Designing an antibody against a Zobellviridae coil containing protein

A site built mostly from beta strands poses an awkward chemical problem: greasy, aromatic and charged side chains lie side by side, and a binder has to cover the nonpolar ones without stranding the polar ones. Here the site belongs to a coil containing protein from unclassified Zobellviridae, and the binder is an antibody Fv. All structures and binding effects below are inferred by computation, not observed.

The target sequence: MSTVYILNRTRLIGENLEMHTRSTQAVCTELDIAHREMMERVADEIGRLARKGAREIYTTPLASNGNGIVIHYDDDEGVPMECYYQISTRELISE

The starting antibody: VH: QVQLQESGPGLVKPSETLSLTCAVSGHSVSSVPWWGWIRQPPGRGLEWIGSIFLGEFTDTNPSLKSRATISVDTSKNQFSLKLNSVTAADTAVYYCARYLGSRSAVDYWGQGTLVTVSS VL: DIQLTQSPSFLSASVGDRVTIICRASQGIRNFLAWYQQKPGKAPKLLIYAAKKLQSGVPSRFSGSGSGTEFTLTISSLQPEDFATYYCQQSYNWPLTFGQGTKVEIK

Predicted complex (target, then binder):
């Protein structure tokens, strides 16, 4: 058995930030790799949001352990939005 | 309407484990990303204990030195706190909480339950 | 950890007075600040979130202002039911932290 690290993205949408969608972005064999994947995808998402007219884009930590980031922004209509990136741990059964 | 209700023993002996459950009604525990626990020692201020995100990740106050564990039972629409190795300093009113997104204001509090740690 | 310091810790005021409570953060927290009211023997109640947004069902005499490191809660005309302790709370970074509280007595 070995440990894997799963990078997930969760979007809170709508005016009250009550709706969300979640998708797996990467599955990594080491935590350092998962952190690198997270930072790269956060940077890519910020760039994408800016190109779509998002304003007031910034990040905050999702948790004290460094395994998550929240992207905050206003969309092109001024609606506040949040996009969460988080790393979860699973046990891989390979043999 | 959302309601949160704490339950568990009101008296816990030193070195034992404090266990509390929060029953959630009027809302699914799985439909909101953030749940957590906050405590208030008698006559003192409020202290964040920890939170659970999407039923998967917990983060706890470093001041509790990894003694706190938070879990969710979606089939019972409940979430729970275990605090190991308690001392008199853990005597407090314990509140369960629902958070508004990452801006983490607590919009619903349980009524609170006093847990006394005493011999 | 982000420290929140409230001032004053205690105040006494008459019905109808304008009351202002200040919360200062040890570092910038943007608008990630909430205000709670707590009456004796009761759970806290959310008044203001995102520094200045009024929670549903909260009377309009309550307002919040500020950003960054200094925030205020204002009660424009104090009512007898406003006797309580008020707490600020930040959610910019973990761990979540609370101010020490401001006890308001009606006189």
């Amino acid at each position: 058995m070995s440990t894997v690290y799963i990078l997930n993205r969760t979007r809170l949408i709508g005016e009250n930030l009550e709706m969300h969608t979640r998708s797996t972005q990467a599955v990594c064999t080491e935590l350092d790799i998962a952190h690198r994947e997270m930072m790269e995808r956060v940077a890519d998402e910020i760039g994408r949001l800016a190109r779509k007219g998002a304003r007031e884009i910034y990040t905050t930590p999702l948790a004290s352990n460094g395994n998550g980031i929240v992207i905050h922004y206003d969309d092109d209509e001024g609606v506040p939005m949040e996009c969460y990136y988080q790393i979860s741990t699973r046990e891989l059964i390979s043999e | 309407q959302v309601q949160l209700q704490e339950s568990g023993p009101g008296l816990v002996k030193p070195s034992e484990t404090l266990s509390l459950t929060c029953a959630v009604s009027g809302h699914s525990v799985s439909s909101v990303p953030w749940w957590g626990w906050i405590r208030q020692p008698p006559g003192r201020g409020l202290e964040w204990i920890g939170s659970i995100f999407l039923g998967e990740f917990t983060d706890t106050n470093p001041s509790l030195k990894s003694r706190a564990t938070i879990s969710v039972d979606t089939s019972k629409n409940q979430f729970s706190l275990k605090l190991n190795s308690v001392t008199a300093a853990d005597t407090a009113v314990y509140y369960c909480a629902r958070y508004l997104g990452s801006r983490s204001a607590v919009d619903y509090w349980g009524q609170g339950t006093l847990v006394t740690v005493s011999s | 950890d982000i420290q929140l310091t409230q001032s004053p810790s205690f105040l006494s005021a008459s019905v109808g007075d304008r009351v202002t409570i200040i919360c200062r953060a040890s570092q910038g927290i943007r608008n990630f600040l909430a205000w709670y009211q707590q009456k004796p023997g009761k759970a806290p109640k959310l008044l203001i979130y995102a520094a200045k947004k009024l929670q549903s069902g909260v009377p309009s005499r309550f307002s919040g202002s500020g950003s960054g490191t200094e925030f205020t809660l204002t009660i424009s005309s104090l009512q007898p039911e406003d006797f309580a302790t008020y707490y600020c709370q930040q959610s910019y970074n973990w761990p979540l932290t609370f101010g020490q509280g401001t006890k308001v007595e009606i006189k």

Numbering runs sequentially along each chain, without an antibody scheme. Antibody residues are labelled heavy-chain or light-chain; unlabelled residues are the target's. Each design is compared with the parent sequence, the best one so far.

First comes heavy-chain F57L, in CDR-H2, and the variant is predicted to bind tighter. Phenylalanine lies against Gln86, Ile87 and Ser88, whereas leucine settles on Leu62 and Ala63, plausibly good nonpolar company. Heavy-chain Glu56 gains a hydrogen bond to Ser88, although heavy-chain Trp34 lets go of Tyr84. The swap is kept.

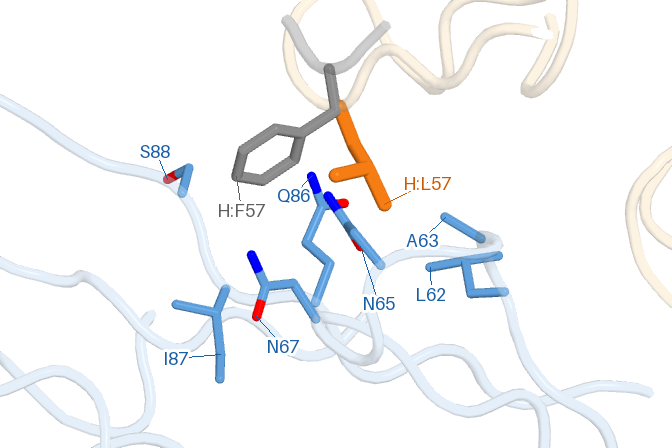
Heavy-chain F57L, with the old side chain gray, the new one orange, and target residues including Leu62, Ala63 and Gln86 blue. Each close-up shows one of several predicted models, with close polar atoms joined by dashes; the text counts only contacts that most of the models share.

Next door, heavy-chain T58V is computed to be about on par with the parent sequence. Threonine only grazes Asn65; valine reaches Leu62 and Ala63. But heavy-chain Phe53 and heavy-chain Leu57 both lose Leu62, so the packing may simply be redistributed. The parent sequence stays.

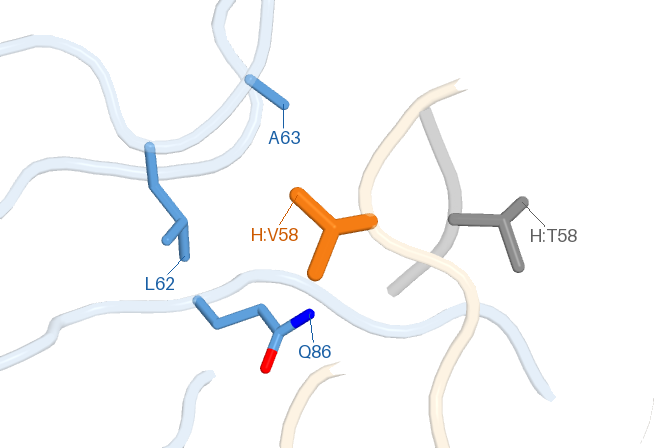
Heavy-chain T58V with Leu62, Ala63 and Gln86.

CDR-H1 is changed by heavy-chain W34Y, and what follows is a predicted impairment. Tryptophan's packing against Leu62 gives way to a hydrogen bond with that residue's backbone, while light-chain Trp94 loses its bonds to the Pro61 and Leu62 backbone. I suspect the broad indole covers leucine better. Tryptophan stays.

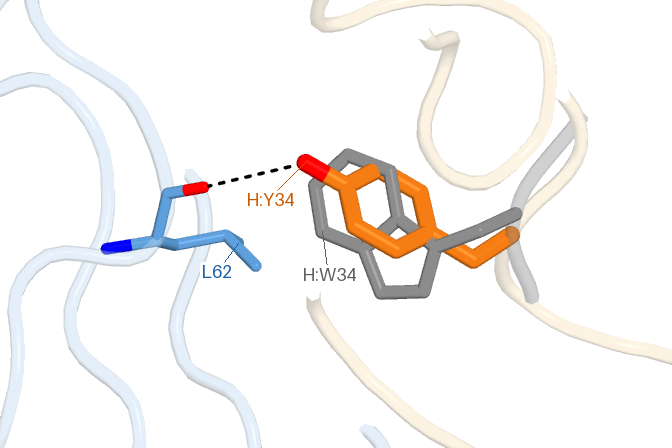
Heavy-chain W34Y with Leu62.

I read light-chain W94I, in CDR-L3, as a loss for predicted binding. Tryptophan lies along Pro61 through Ser64 and hydrogen-bonds to the backbone there; isoleucine makes no lasting contact. In this pose it probably lacks the reach, and its side chain cannot hydrogen-bond. The swap is dropped.

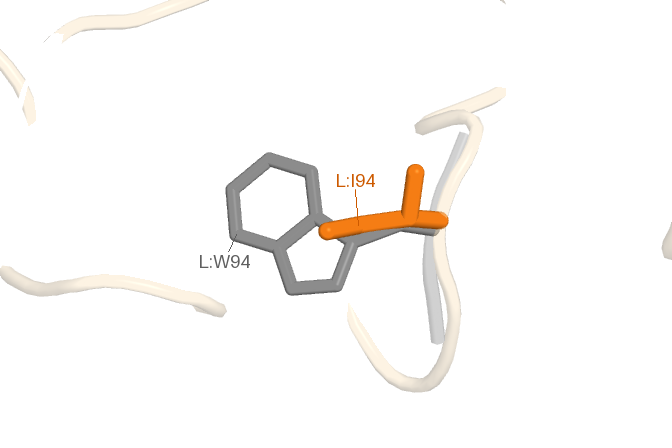
Light-chain W94I, the old binder overlaid on the new pose, with no target residue near enough to draw.

With heavy-chain S30H/W34V, the variant is predicted to bind more weakly and is set aside. Histidine skims His20 just as serine does. Valine gives up tryptophan's hold on Leu62 and scarcely reaches Tyr84. The lost ring is my suspect, though the two swaps are not separated.

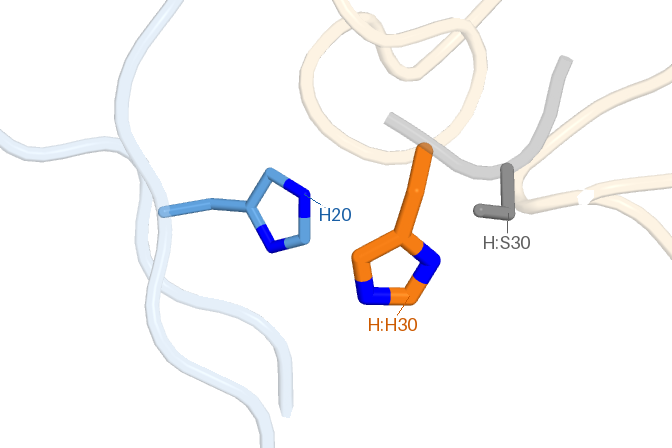
Heavy-chain S30H with His20.

Heavy-chain S31D/L57F/T58V/S102M is computed to bind tighter and becomes the parent sequence. The pose shifts. In CDR-H3, methionine lies against Val70 and His72, which serine does not cover, while its backbone bonds to Glu82 and Tyr84. The restored phenylalanine keeps leucine's Leu62 and Ala63 contacts and adds Asn67 and Gln86. Aspartate and valine make little or no contact, like their predecessors, and heavy-chain Trp34 regains Tyr84. Broader packing may explain the gain, but no single swap can claim it.

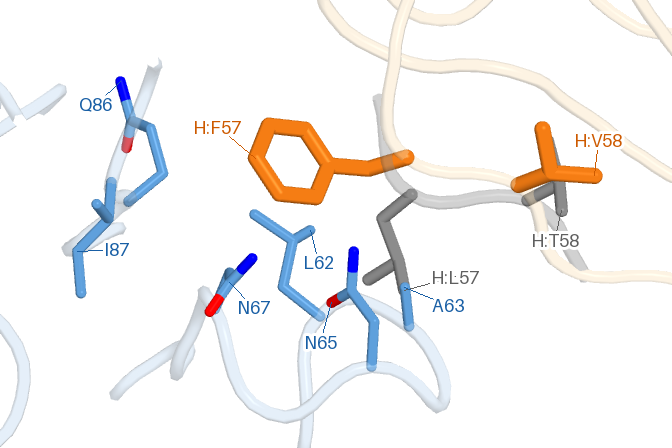
Heavy-chain L57F/T58V with Leu62, Ala63, Asn67 and Gln86, the old binder overlaid on the new pose.

Heavy-chain R103I brings a large predicted impairment and is rejected. Both side chains rest against His72, but arginine's backbone hydrogen bond to Glu82 disappears, as do contacts elsewhere with Glu18 and Asn16. A beta-branched residue may distort CDR-H3, and removing positive charge near Glu82 could add to the cost.

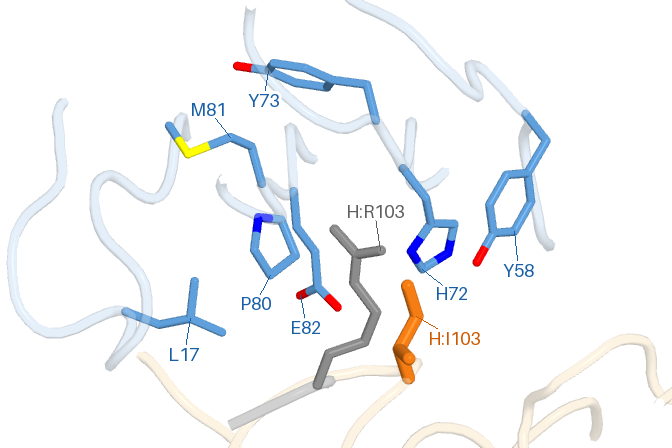
Heavy-chain R103I with Tyr58, His72 and Glu82.

Heavy-chain F57L/D59E/L100V with light-chain R30N amounts to a large predicted loss, also rejected. In a shifted pose, glutamate bonds to Ser64, which aspartate does not. However, leucine surrenders Asn67 and Gln86, valine keeps Leu17 but loses Glu18, and neutral asparagine cannot replace arginine's salt bridge to Asp74. A swap that helped earlier, heavy-chain F57L, guarantees nothing in new company.

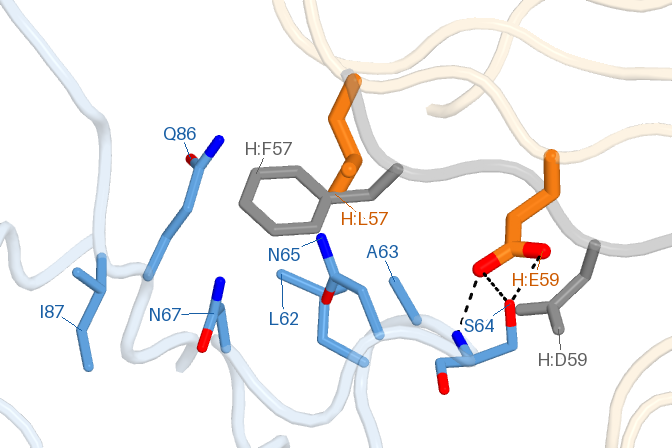
Heavy-chain F57L/D59E with Leu62, Ala63, Ser64 and Gln86.

The light-chain N31S/N93S variant is predicted to bind tighter, and both swaps carry forward. The CDR-L1 asparagine has no persistent contact, the CDR-L3 one merely brushes Tyr58, and neither serine engages the target steadily. The contacts do not explain this gain.

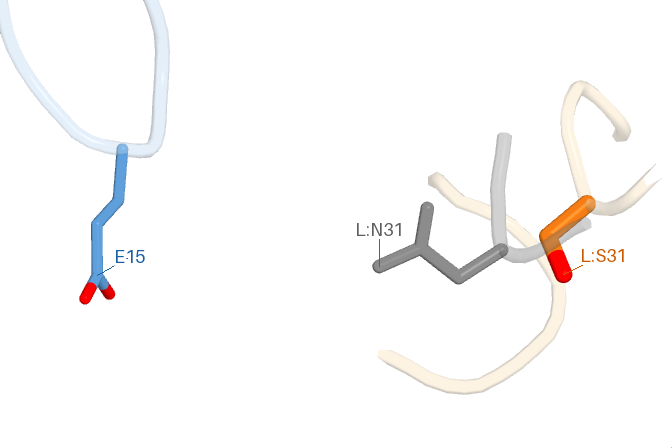
Light-chain N31S with Glu15.

Heavy-chain L54F/L100F/M102L with light-chain F32D is computed to be far looser and is discarded. The pose moves: the new CDR-H2 phenylalanine trades Gln86 for Thr10, and the CDR-H3 one trades Leu17 and Glu18 for Asn16. Leucine sits on Pro80 and Met81, abandoning methionine's packing partners and backbone bonds. The light-chain aspartate bonds to Tyr58 in place of a ring against Pro80. Displacing CDR-H3 looks costly, though blame cannot be apportioned.

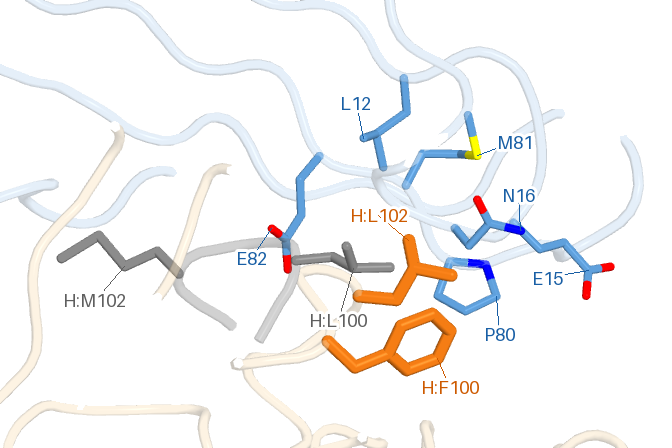
Heavy-chain M102L/L100F with Asn16, Pro80 and Met81, the old binder overlaid on the new pose.

Heavy-chain W34Y returns on the current parent sequence, and predicted impairment follows again. Tyrosine preserves both the packing and the hydrogen bond with Tyr84, but not the packing against Leu62. Every replacement tried here loses that contact, which suggests that spanning both residues matters. Tryptophan is retained.

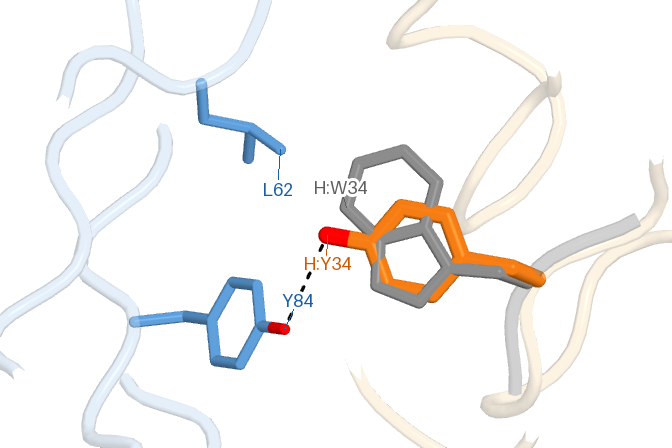
Heavy-chain W34Y with Leu62 and Tyr84.

As I see it, heavy-chain V58Y/L100D is a large loss for modelled binding, and neither swap is kept. Tyrosine loses even valine's faint contact with Ala63 and Ser64. Aspartate hardly reaches Leu17, whereas leucine rests on both Leu17 and Glu18. The pose shifts and heavy-chain Met102 leaves Val70. Repulsion from Glu18 is a plausible contributor, untested on its own.

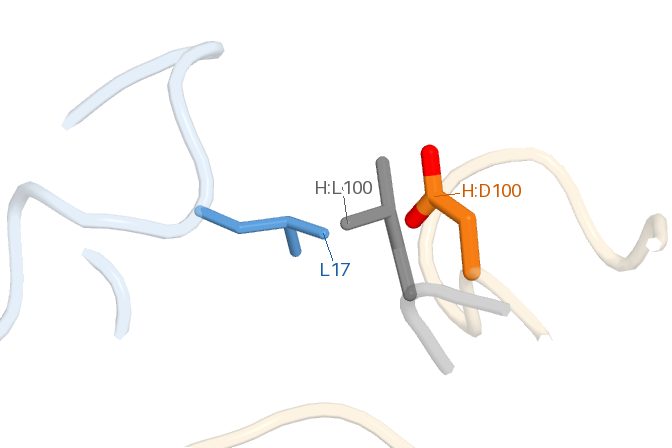
Heavy-chain L100D with Leu17, the old binder overlaid on the new pose.

Against the parent sequence, light-chain W94Y is predicted to bind tighter and is adopted. By now the tryptophan has no stable target contact, and tyrosine makes none either. Elsewhere, heavy-chain Val32 gains Leu12 and heavy-chain Asp59 bonds to the Ala63 backbone, so the benefit is presumably indirect.

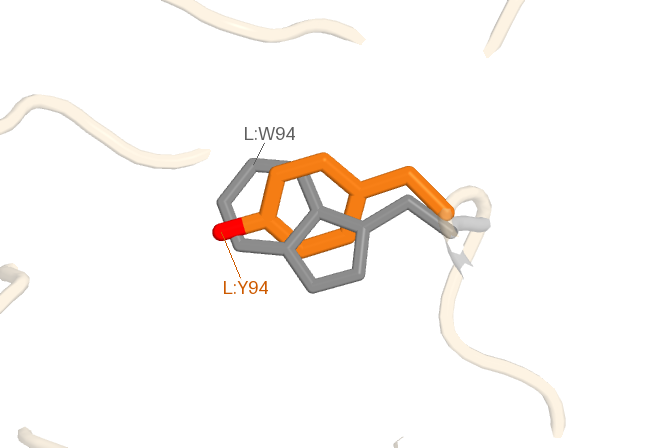
Light-chain W94Y, with no target residue near enough to draw.

Heavy-chain D59W is expected to bind more loosely and is not kept. Aspartate's bond to the Ala63 backbone is replaced by bonds to the Pro61 and Leu62 backbone, plus packing along that stretch. Locally this looks attractive, but heavy-chain Val32 loses Leu12 and light-chain Tyr49 loses its bond to Asn16. Accommodating the indole may cost more than it returns.

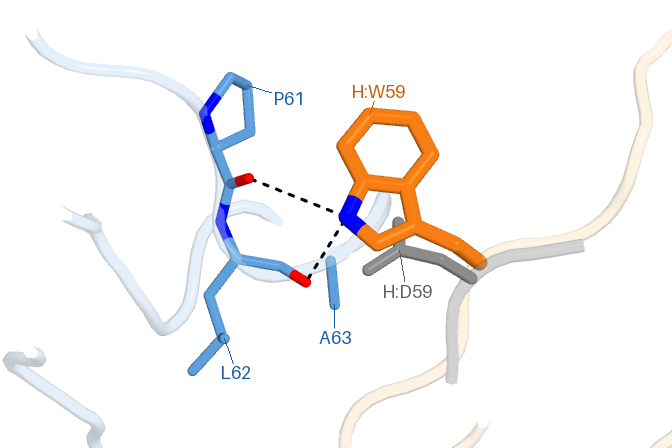
Heavy-chain D59W with Pro61, Leu62 and Ala63.

Changing the binder by heavy-chain L54Y severely impairs predicted binding, so leucine stays. Tyrosine keeps Arg22 but exchanges Gln86 for Thr10, as phenylalanine does in the earlier combination, and heavy-chain Val32 comes off Leu12 and His20. A ring here may be too bulky to let the neighbouring loop settle.

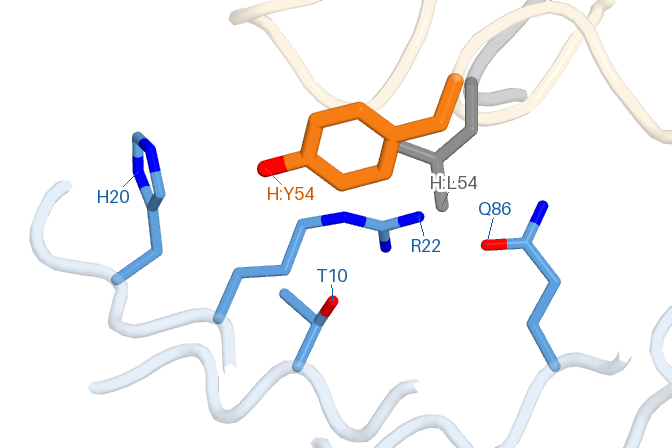
Heavy-chain L54Y with Thr10, His20, Arg22 and Gln86.

I count heavy-chain V32L as a large predicted loss, and valine stays. Leucine holds His20 but meets Thr10 instead of Leu12. The swap adds only one carbon, so the fit here seems to depend on shape as well as greasiness.

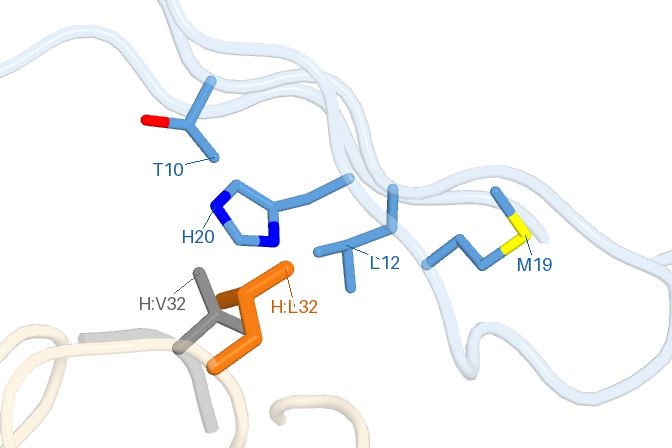
Heavy-chain V32L with Thr10, Leu12 and His20.

The best design overall carries heavy-chain S31D/T58V/S102M and light-chain N31S/N93S/W94Y. It is predicted to bind far better than the start, with a confidently modelled interface.

Its sequence: VH: QVQLQESGPGLVKPSETLSLTCAVSGHSVSDVPWWGWIRQPPGRGLEWIGSIFLGEFVDTNPSLKSRATISVDTSKNQFSLKLNSVTAADTAVYYCARYLGMRSAVDYWGQGTLVTVSS VL: DIQLTQSPSFLSASVGDRVTIICRASQGIRSFLAWYQQKPGKAPKLLIYAAKKLQSGVPSRFSGSGSGTEFTLTISSLQPEDFATYYCQQSYSYPLTFGQGTKVEIK

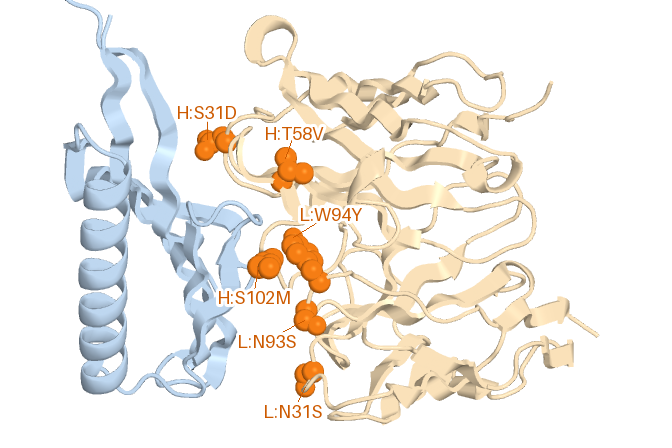
The final complex, with the target pale blue, the binder pale orange, and side chains that differ from the start as orange spheres.

The predictions favor an interface carried mainly by the heavy chain. Heavy-chain Trp34 and heavy-chain Phe53 span Leu62 and Tyr84, with heavy-chain Phe57 alongside, although leucine does better there in the starting context. Compact aliphatic side chains suit the flank: heavy-chain Val32 on Leu12 and His20, and heavy-chain Leu54 on Arg22 and Gln86. In CDR-H3, the favored arrangement has heavy-chain Leu100 against Glu18, flexible heavy-chain Met102 over Val70 and His72, and heavy-chain Arg103 bonding to Tyr58 and His72, with the loop backbone tied to Glu82 and Tyr84. Complementary charges complete the site, heavy-chain Glu56 with Arg90 and light-chain Arg30 with Asp74.

The same predictions argue against shrinking heavy-chain Trp34, adding bulk at heavy-chain positions 32 or 54, placing tryptophan at heavy-chain position 59, or replacing heavy-chain Arg103 with isoleucine. They also favor the light-chain serine pair at 31 and 93 and light-chain Tyr94, none in steady contact with the target, so a swap is best judged across the whole interface.